# Reshaping a nanobody against methylated-DNA–protein-cysteine methyltransferase

The target is methylated-DNA–protein-cysteine methyltransferase, a DNA repair protein, from Pseudomonadota. Its site spans helices and loops, mixing hydrophobic side chains with charged ones.

Target sequence: MHFHDTLETPLGQILLAATAQGLSSVVFTERVPDGRPNTITDRAKRQLRAYFDGDVRDFSVPLDVAGTAFQKQVWRALATIEYGRTCAYRDIAEQIGNPKAVRAVGLANGKNPVAIIVPCHRVIGADGSLTGYASGVDRKAWLLKHEQAQ

Starting nanobody: DVQLVESGGGLVQAGGSLRVSCAASGRTDSVARMGWFRQAPGKEREFVAAIILIMENTYYADSVKGRFTISRDSAKNTVYLQMNSLKPEDTAVYYCAARLEASLPGLLLASKYRYWGQGTQVTVSS

Predicted structure:
Amino acid sequence: MHFHDTLETPLGQILLAATAQGLSSVVFTERVPDGRPNTITDRAKRQLRAYFDGDVRDFSVPLDVAGTAFQKQVWRALATIEYGRTCAYRDIAEQIGNPKAVRAVGLANGKNPVAIIVPCHRVIGADGSLTGYASGVDRKAWLLKHEQAQ
Amino acid sequence: DVQLVESGGGLVQAGGSLRVSCAASGRTDSVARMGWFRQAPGKEREFVAAIILIMENTYYADSVKGRFTISRDSAKNTVYLQMNSLKPEDTAVYYCAARLEASLPGLLLASKYRYWGQGTQVTVSS
């Protein structure tokens, strides 16, 4: 059984999807389906509201995400990036012990199923460029500015 | 505004196993990192294990690697420390700690944790 809910944010509507075990998806959406929430979507919604309010910097809602072993390795490394900080794609590649896999790290970063909560917006190009964000460069810029203003 | 309560300590023979728990309550939405530290009599508090809750990254002191496992409860604000192959030198008061903000280097440093439990005694007899 899958559960879902929506949240309005300064960046638009977010669709939250969860299993009984954890949050599986956070994506921006144009659609607002009828909700079927559970305790996981309630926790995620509460923590995301607090994030946008500036009261929460990092998250603790349990996740139940699908992905390859490599993708999960990248997403785990993203979780080590401190709020309000950034790192380069090559830094993630080095951290996971695969320094030559910079392009593959970028692809895995872009396939992050839980936007914001797994902080793929905190990885940028070595030159400071904001490419590689699935939810759009404008949203990535906003999130980084939001975190630095805090 | 965050309270941590440890449980599960006790007396166990060398080679045995024990699981300690840490339940968090209060304003737990801001808690992103949790860890276990221990302090033996006459010694400084030392790092044992830590977890980054969102992706469950785990970190261990060299002295416990392969014997201890930190984990989280997916449904509750609780972390566990499963301690296997216990040795007399593991005897200590075990403290649960939590922090709101994370920098990776600070996961091992007690001074970077804001909230602490009262501790639970683990005694390993020879």
């Amino acid at each position: 059984m899958h559960f879902h809910d929506t949240l309005e944010t300064p960046l638009g509507q977010i669709l939250l999807a969860a299993t009984a075990q954890g949050l599986s998806s956070v994506v921006f959406t144009e659609r607002v389906p009828d909700g079927r929430p559970n305790t996981i979507t309630d926790r995620a919604k509460r923590q995301l509201r607090a994030y946008f309010d500036g009261d929460v910097r990092d998250f603790s809602v349990p996740l139940d995400v699908a992905g390859t072993a490599f993708q999960k390795q990248v997403w785990r490394a993203l979780a080590t990036i401190e709020y309000g900080r950034t790192c380069a794609y090559r830094d993630i590649a080095e951290q996971i012990g695969n320094p030559k896999a910079v392009r593959a790290v970028g692809l895995a970063n872009g396939k992050n199923p839980v936007a914001i909560i797994v902080p793929c917006h905190r990885v940028i190009g070595a030159d400071g460029s904001l490419t590689g964000y699935a939810s759009g460069v404008d949203r990535k810029a906003w999130l980084l500015k939001h975190e630095q203003a805090q | 505004d965050v309270q941590l309560v440890e449980s599960g300590g006790g007396l166990v023979q060398a080679g045995g196993s024990l699981r300690v728990s840490c339940a968090a309550s209060g304003r737990t939405d801001s808690v992103a990192r949790m860890g276990w530290f221990r302090q033996a009599p006459g010694k400084e508090r030392e790092f044992v294990a830590a977890i980054i809750l969102i992706m469950e990254n785990t970190y261990y002191a060299d002295s416990v690697k392969g014997r201890f496992t930190i984990s989280r409860d997916s449904a509750k604000n609780t972390v566990y420390l499963q301690m296997n192959s216990l040795k007399p030198e593991d005897t200590a008061v075990y403290y649960c700690a939590a922090r709101l903000e994370a920098s990776l280097p600070g996961l091992l440093l007690a001074s970077k944790y804001r909230y602490w439990g009262q501790g639970t005694q683990v005694t390993v007899s020879s």

Structures and outcomes are all computed, not measured, with each substitution judged from a predicted interface. Numbering runs sequentially along each chain rather than following an antibody scheme.

Initially, the binder's CDR1 loop meets target Arg46, Gln47 and Asp58, CDR2 covers a patch including target Phe59, Trp75 and Ile117, and CDR3 reaches target Arg57, Thr80 and Glu82. Each mutant is made from, and compared with, the template: the best binder so far.

## 1. p.Ile52Thr

With p.Ile52Thr in CDR2, the mutant ranks far worse. Binder Ile52 only grazes target Ala79 and Thr80, yet threonine leaves the nanobody without a reliable placement. Such light contacts do not explain the drop; isoleucine may support the loop's shape.

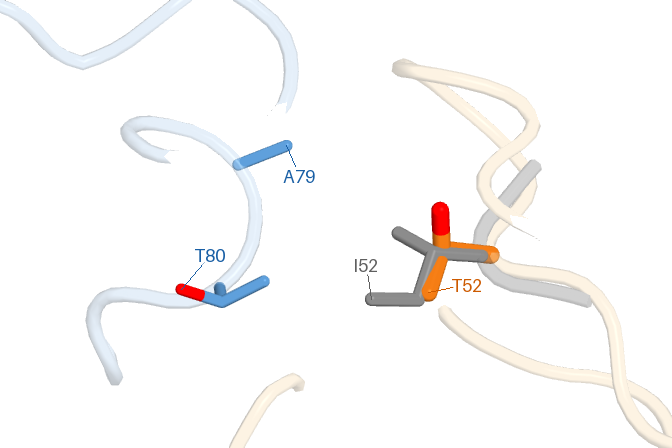
Binder p.Ile52Thr overlaid on the template's pose beside target Ala79 and Thr80, with the old side chain gray, the new orange and target residues blue. Each close-up shows one of several predicted models, with close polar atoms joined by dashes; the text counts only contacts that most of the models share.

## 2. p.Asp29Ser

Predicted affinity falls with p.Asp29Ser. In CDR1, aspartate packs against target Arg46 and Gln47, forming a salt bridge with the first and a hydrogen bond with the second. Uncharged serine keeps only the Gln47 packing, and binder Glu101 also loses its bridge to target Arg57. The missing polar bonds probably account for the decline.

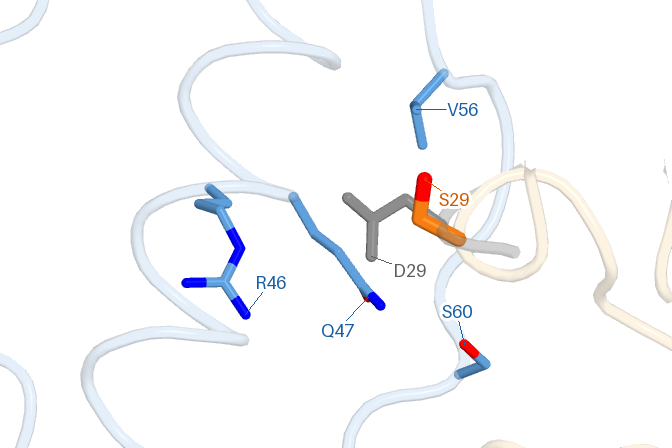
Binder p.Asp29Ser with target Arg46, Gln47, Val56 and Ser60.

## 3. p.Ala102Lys

The p.Ala102Lys mutant scores far below the template. This CDR3 alanine lightly brushes target Asp58, and with lysine no dependable complex emerges. A positive charge might seem suited to an acidic neighbour, but there may be no room for a long side chain.

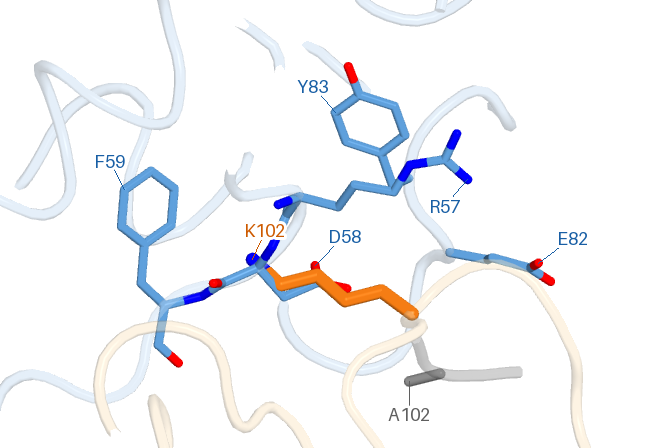
Binder p.Ala102Lys overlaid on the template's pose near target Arg57, Asp58 and Glu82.

## 4. p.Ile54Pro

Introducing p.Ile54Pro makes predicted affinity fall sharply. From CDR2, isoleucine nestles against target Phe59, Ser60, Val61, Leu63 and Ile117, whereas the proline mutant cannot be placed with confidence. Proline likely covers less of this hydrophobic patch and may distort the loop.

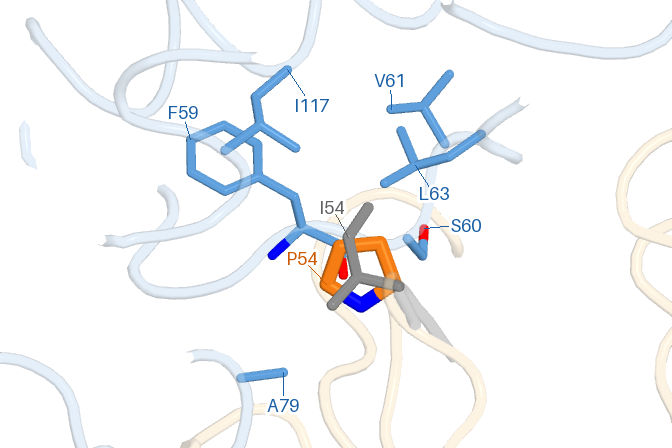
Binder p.Ile54Pro overlaid on the template's pose among target Phe59, Val61, Leu63 and Ile117.

## 5. p.Pro105Arg

The p.Pro105Arg mutant ranks better and becomes the template. Proline at this CDR3 position has no consistent target contact. Arginine rests against target Glu82 and forms a salt bridge with it, although it also approaches the like-charged target Arg85. A new contact need not be the cause of a gain, however: removing proline's backbone constraint may be what helps.

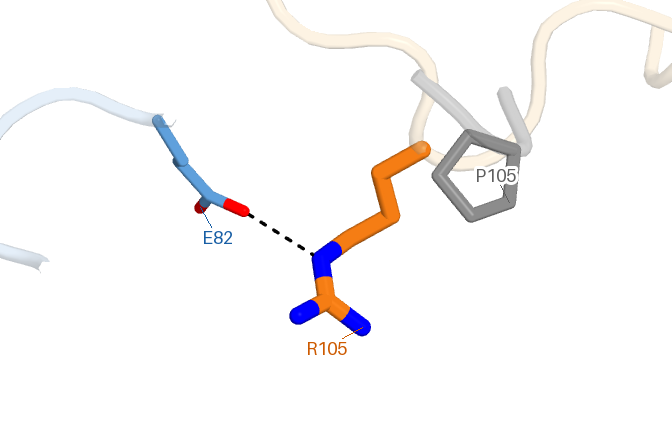
Binder p.Pro105Arg with target Glu82.

## 6. p.Ile54Glu

With p.Ile54Glu, the design scores far below the template. Isoleucine's contacts around target Phe59, Val61, Leu63 and Ile117 give way to an uncertain placement. Burying a carboxylate among nonpolar side chains costs it its water shell, which is the probable obstacle.

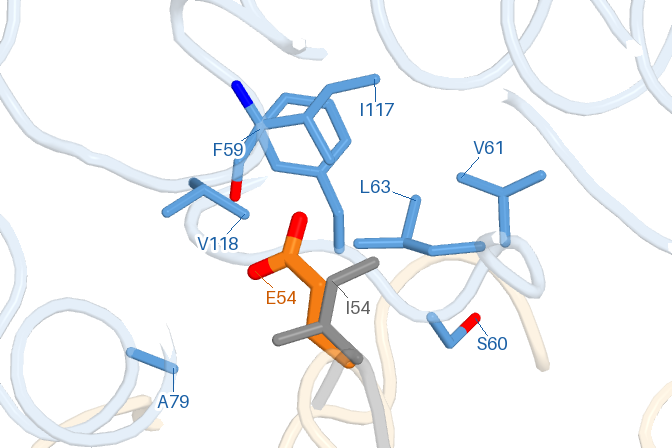
Binder p.Ile54Glu overlaid on the template's pose among target Phe59, Leu63, Ile117 and Val118.

## 7. p.Ala102Gly

Predicted affinity holds about steady with p.Ala102Gly, so alanine stays. In this template, it lies against target Asp58 and makes a backbone hydrogen bond there; glycine only skims target Asp58 and Glu82. Binder Ser103 and Leu104 lose their packing and Arg105 its salt bridge, but binder Arg33 gains a bridge to target Asp58, perhaps compensating.

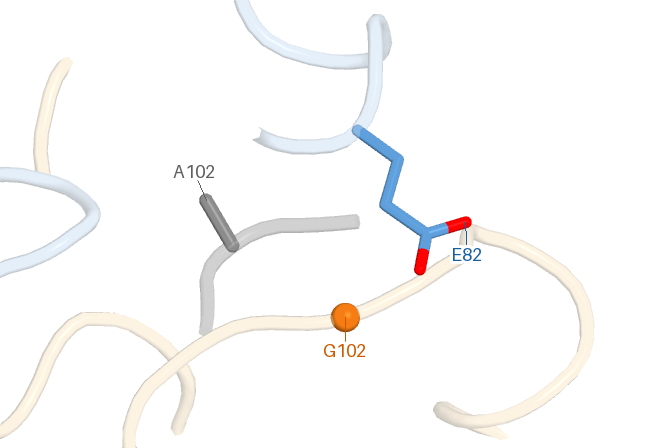
Binder p.Ala102Gly near target Glu82, with the template overlaid on the mutant's pose.

## 8. p.Arg105Tyr

The p.Arg105Tyr mutant ranks about level with the template and is not kept. Tyrosine gives up the salt bridge and scarcely reaches target Glu82, which pairs with binder Arg99 instead. Arginine at 105 therefore appears replaceable.

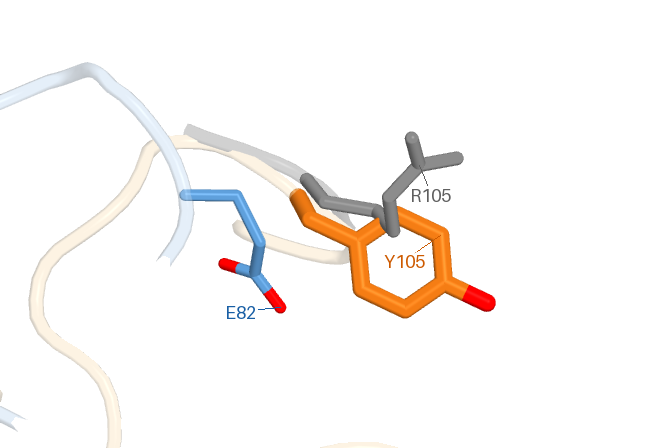
Binder p.Arg105Tyr with target Glu82.

## 9. p.Leu100Glu

Predicted affinity rises with p.Leu100Glu, which joins p.Pro105Arg in the template. Leucine and glutamate both make only glancing contact with target Asp58, so the contacts do not explain the gain. An effect on CDR3's own conformation is possible.

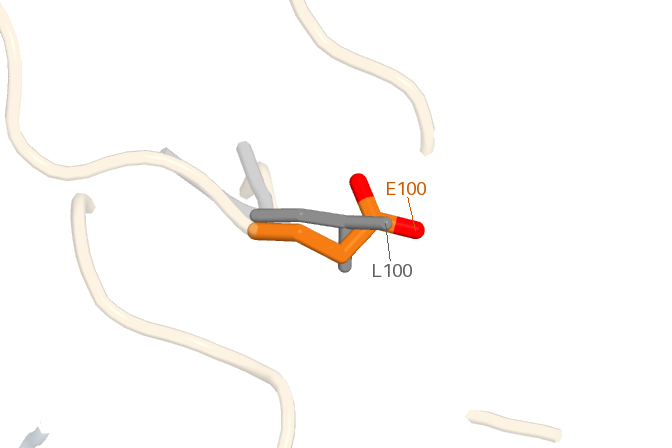
Binder p.Leu100Glu, with no target residue near enough to draw.

## 10. p.Ala32Glu

Carrying p.Ala32Glu, the nanobody ranks far worse. The CDR1 alanine sits against target Asp58, while the mutant finds no convincing position on the target. Glutamate would bring both bulk and negative charge up to that aspartate, and either could be responsible.

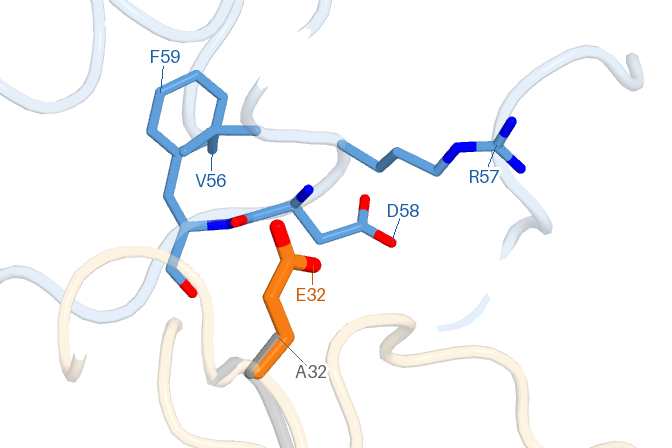
Binder p.Ala32Glu overlaid on the template's pose beside target Val56, Arg57, Asp58 and Phe59.

## 11. p.Arg105Asn

The ranking hardly moves with p.Arg105Asn, and the template stands. Arginine's salt bridge to target Glu82 becomes a faint touch. That a short, neutral residue does as well suggests the earlier gain came mainly from removing proline.

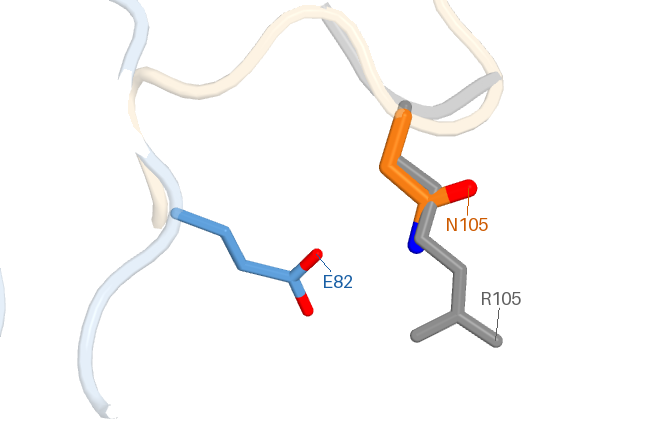
Binder p.Arg105Asn with target Glu82.

## 12. p.Arg105Lys

The p.Arg105Lys mutant scores on a par with the template, which retains arginine. Lysine preserves both the positive charge and the salt bridge to target Glu82, a conservative exchange at an apparently tolerant position.

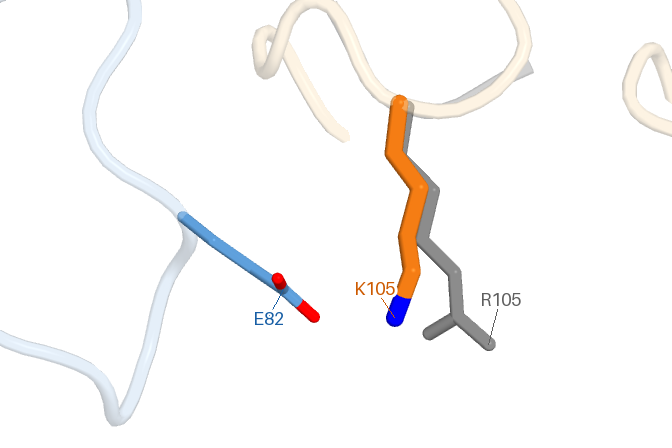
Binder p.Arg105Lys with target Glu82.

## 13. p.Val31Thr

Predicted affinity falls steeply with p.Val31Thr in CDR1. Valine makes a backbone hydrogen bond to target Ser60, but threonine holds no lasting contact, and binder Asp29 loses its grip on target Arg46 and its hydrogen bond to Gln47. New contacts from binder Arg33 to target Asp58 and Ala79, and from binder Arg72 to target Pro62, do not make up the difference. Though similar in size, the more polar threonine may shift the loop.

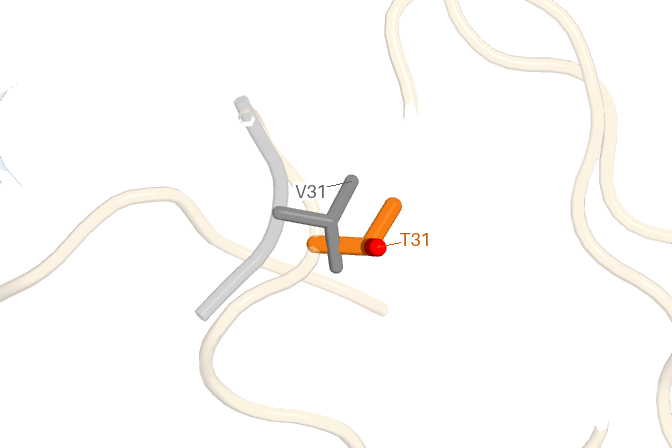
Binder p.Val31Thr, with no target residue within drawing range.

## 14. p.Asn57Gln

With p.Asn57Gln, the mutant ranks about the same and is set aside. Both amides lean on target Arg76 and hydrogen-bond to its backbone, so the extra length seems tolerated. Nearby in CDR2, Met55 trades target Ala79 and Val118 for Leu63.

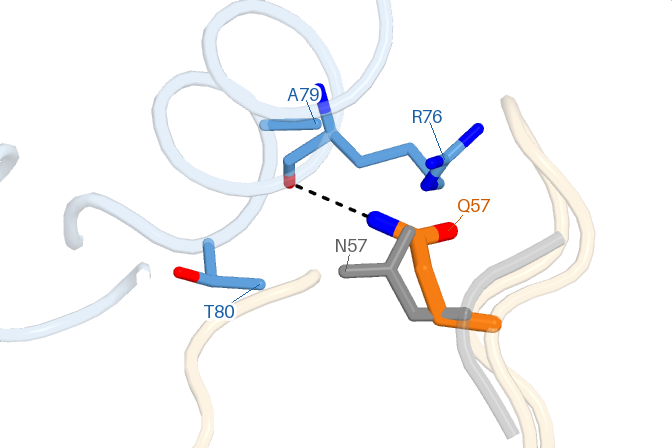
Binder p.Asn57Gln with target Arg76, Ala79 and Thr80.

## 15. p.Ile54Leu

The substitution p.Ile54Leu leaves predicted affinity essentially unchanged, and isoleucine stays. Leucine still meets target Phe59, Val61, Leu63 and Ile117, exchanging Ser60 for Val118, while binder Met55 again moves from target Ala79 and Val118 to Leu63. The patch appears to accept either branched hydrophobic shape.

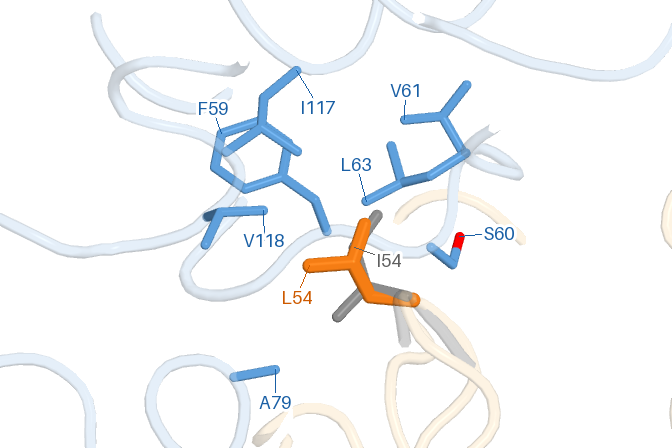
Binder p.Ile54Leu among target Phe59, Val61, Leu63, Ile117 and Val118.

## 16. p.Glu101Ser

The p.Glu101Ser mutant scores roughly even with the template and is not adopted. The CDR3 glutamate packs and forms a salt bridge with target Arg57, whereas serine merely brushes target Asp58. The bridge seems dispensable, perhaps because water competes for both charges.

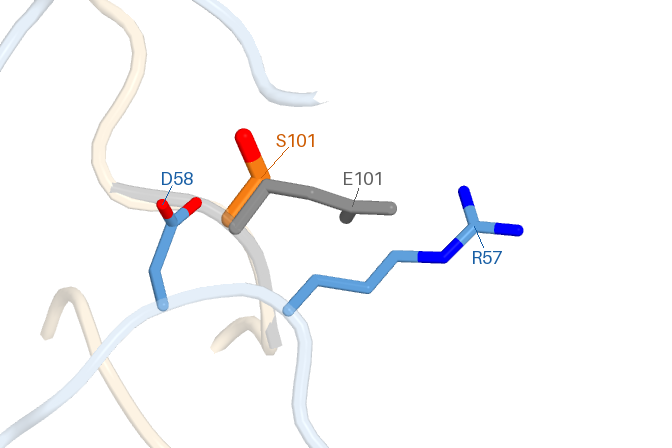
Binder p.Glu101Ser with target Arg57 and Asp58.

## 17. p.Ala102Asp

With p.Ala102Asp, the design ranks far worse. Alanine packs against target Asp58 with a backbone hydrogen bond, but aspartate yields no trustworthy arrangement. Charge repulsion may contribute, yet lysine also fares badly and glycine is tolerated, so size is the likelier common cause.

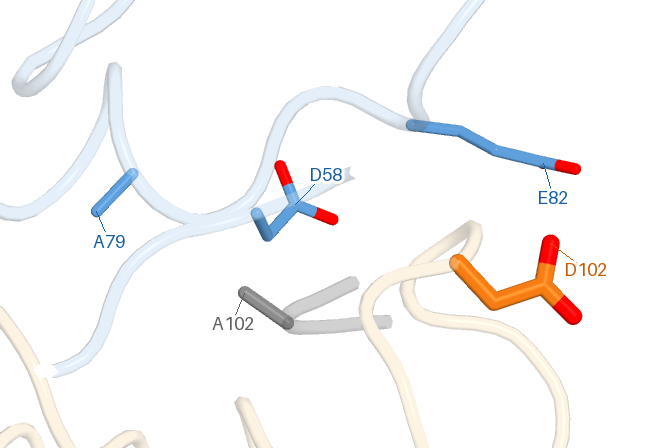
Binder p.Ala102Asp overlaid on the template's pose near target Asp58, Ala79 and Glu82.

## What this target asks of a binder

The best design is p.Leu100Glu/p.Pro105Arg, which ranks far better than the starting nanobody and has a confidently predicted interface.

Final nanobody: DVQLVESGGGLVQAGGSLRVSCAASGRTDSVARMGWFRQAPGKEREFVAAIILIMENTYYADSVKGRFTISRDSAKNTVYLQMNSLKPEDTAVYYCAAREEASLRGLLLASKYRYWGQGTQVTVSS

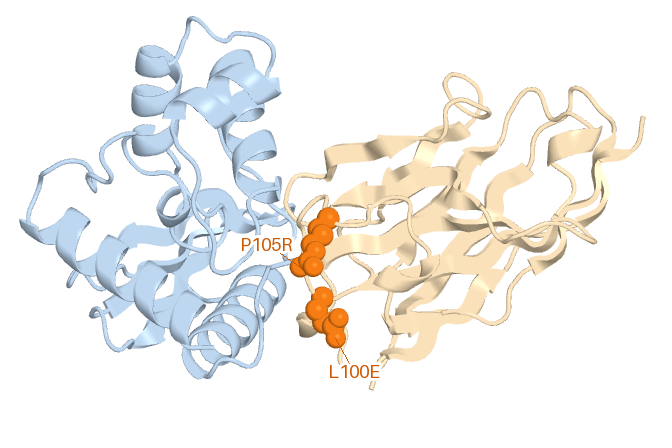
The final complex, with the target pale blue, the binder pale orange and the side chains from p.Leu100Glu/p.Pro105Arg as orange spheres.

The predictions favor a hydrophobic centre in CDR2: isoleucine or leucine at 54 against target Phe59, Val61, Leu63 and Ile117, supported by binder Ile52 and either amide at 57. Binder Met55 and framework residues Arg72, Ser74 and Asn77 also contact the target, but their importance is untested.

Around this centre, they favor binder Asp29 facing target Arg46 and Gln47, valine at 31, and small residues beside target Asp58: alanine at binder position 32, and alanine or glycine at 102. In CDR3, glutamate is preferred to leucine at 100, and arginine, lysine, asparagine and tyrosine serve about equally at 105. The salt bridges from 101 and 105 each appear optional.

For predicted affinity, the binder should avoid proline at 54 or 105, glutamate at 54, larger charged residues at 32 or 102, serine at 29, and threonine at 31 or 52.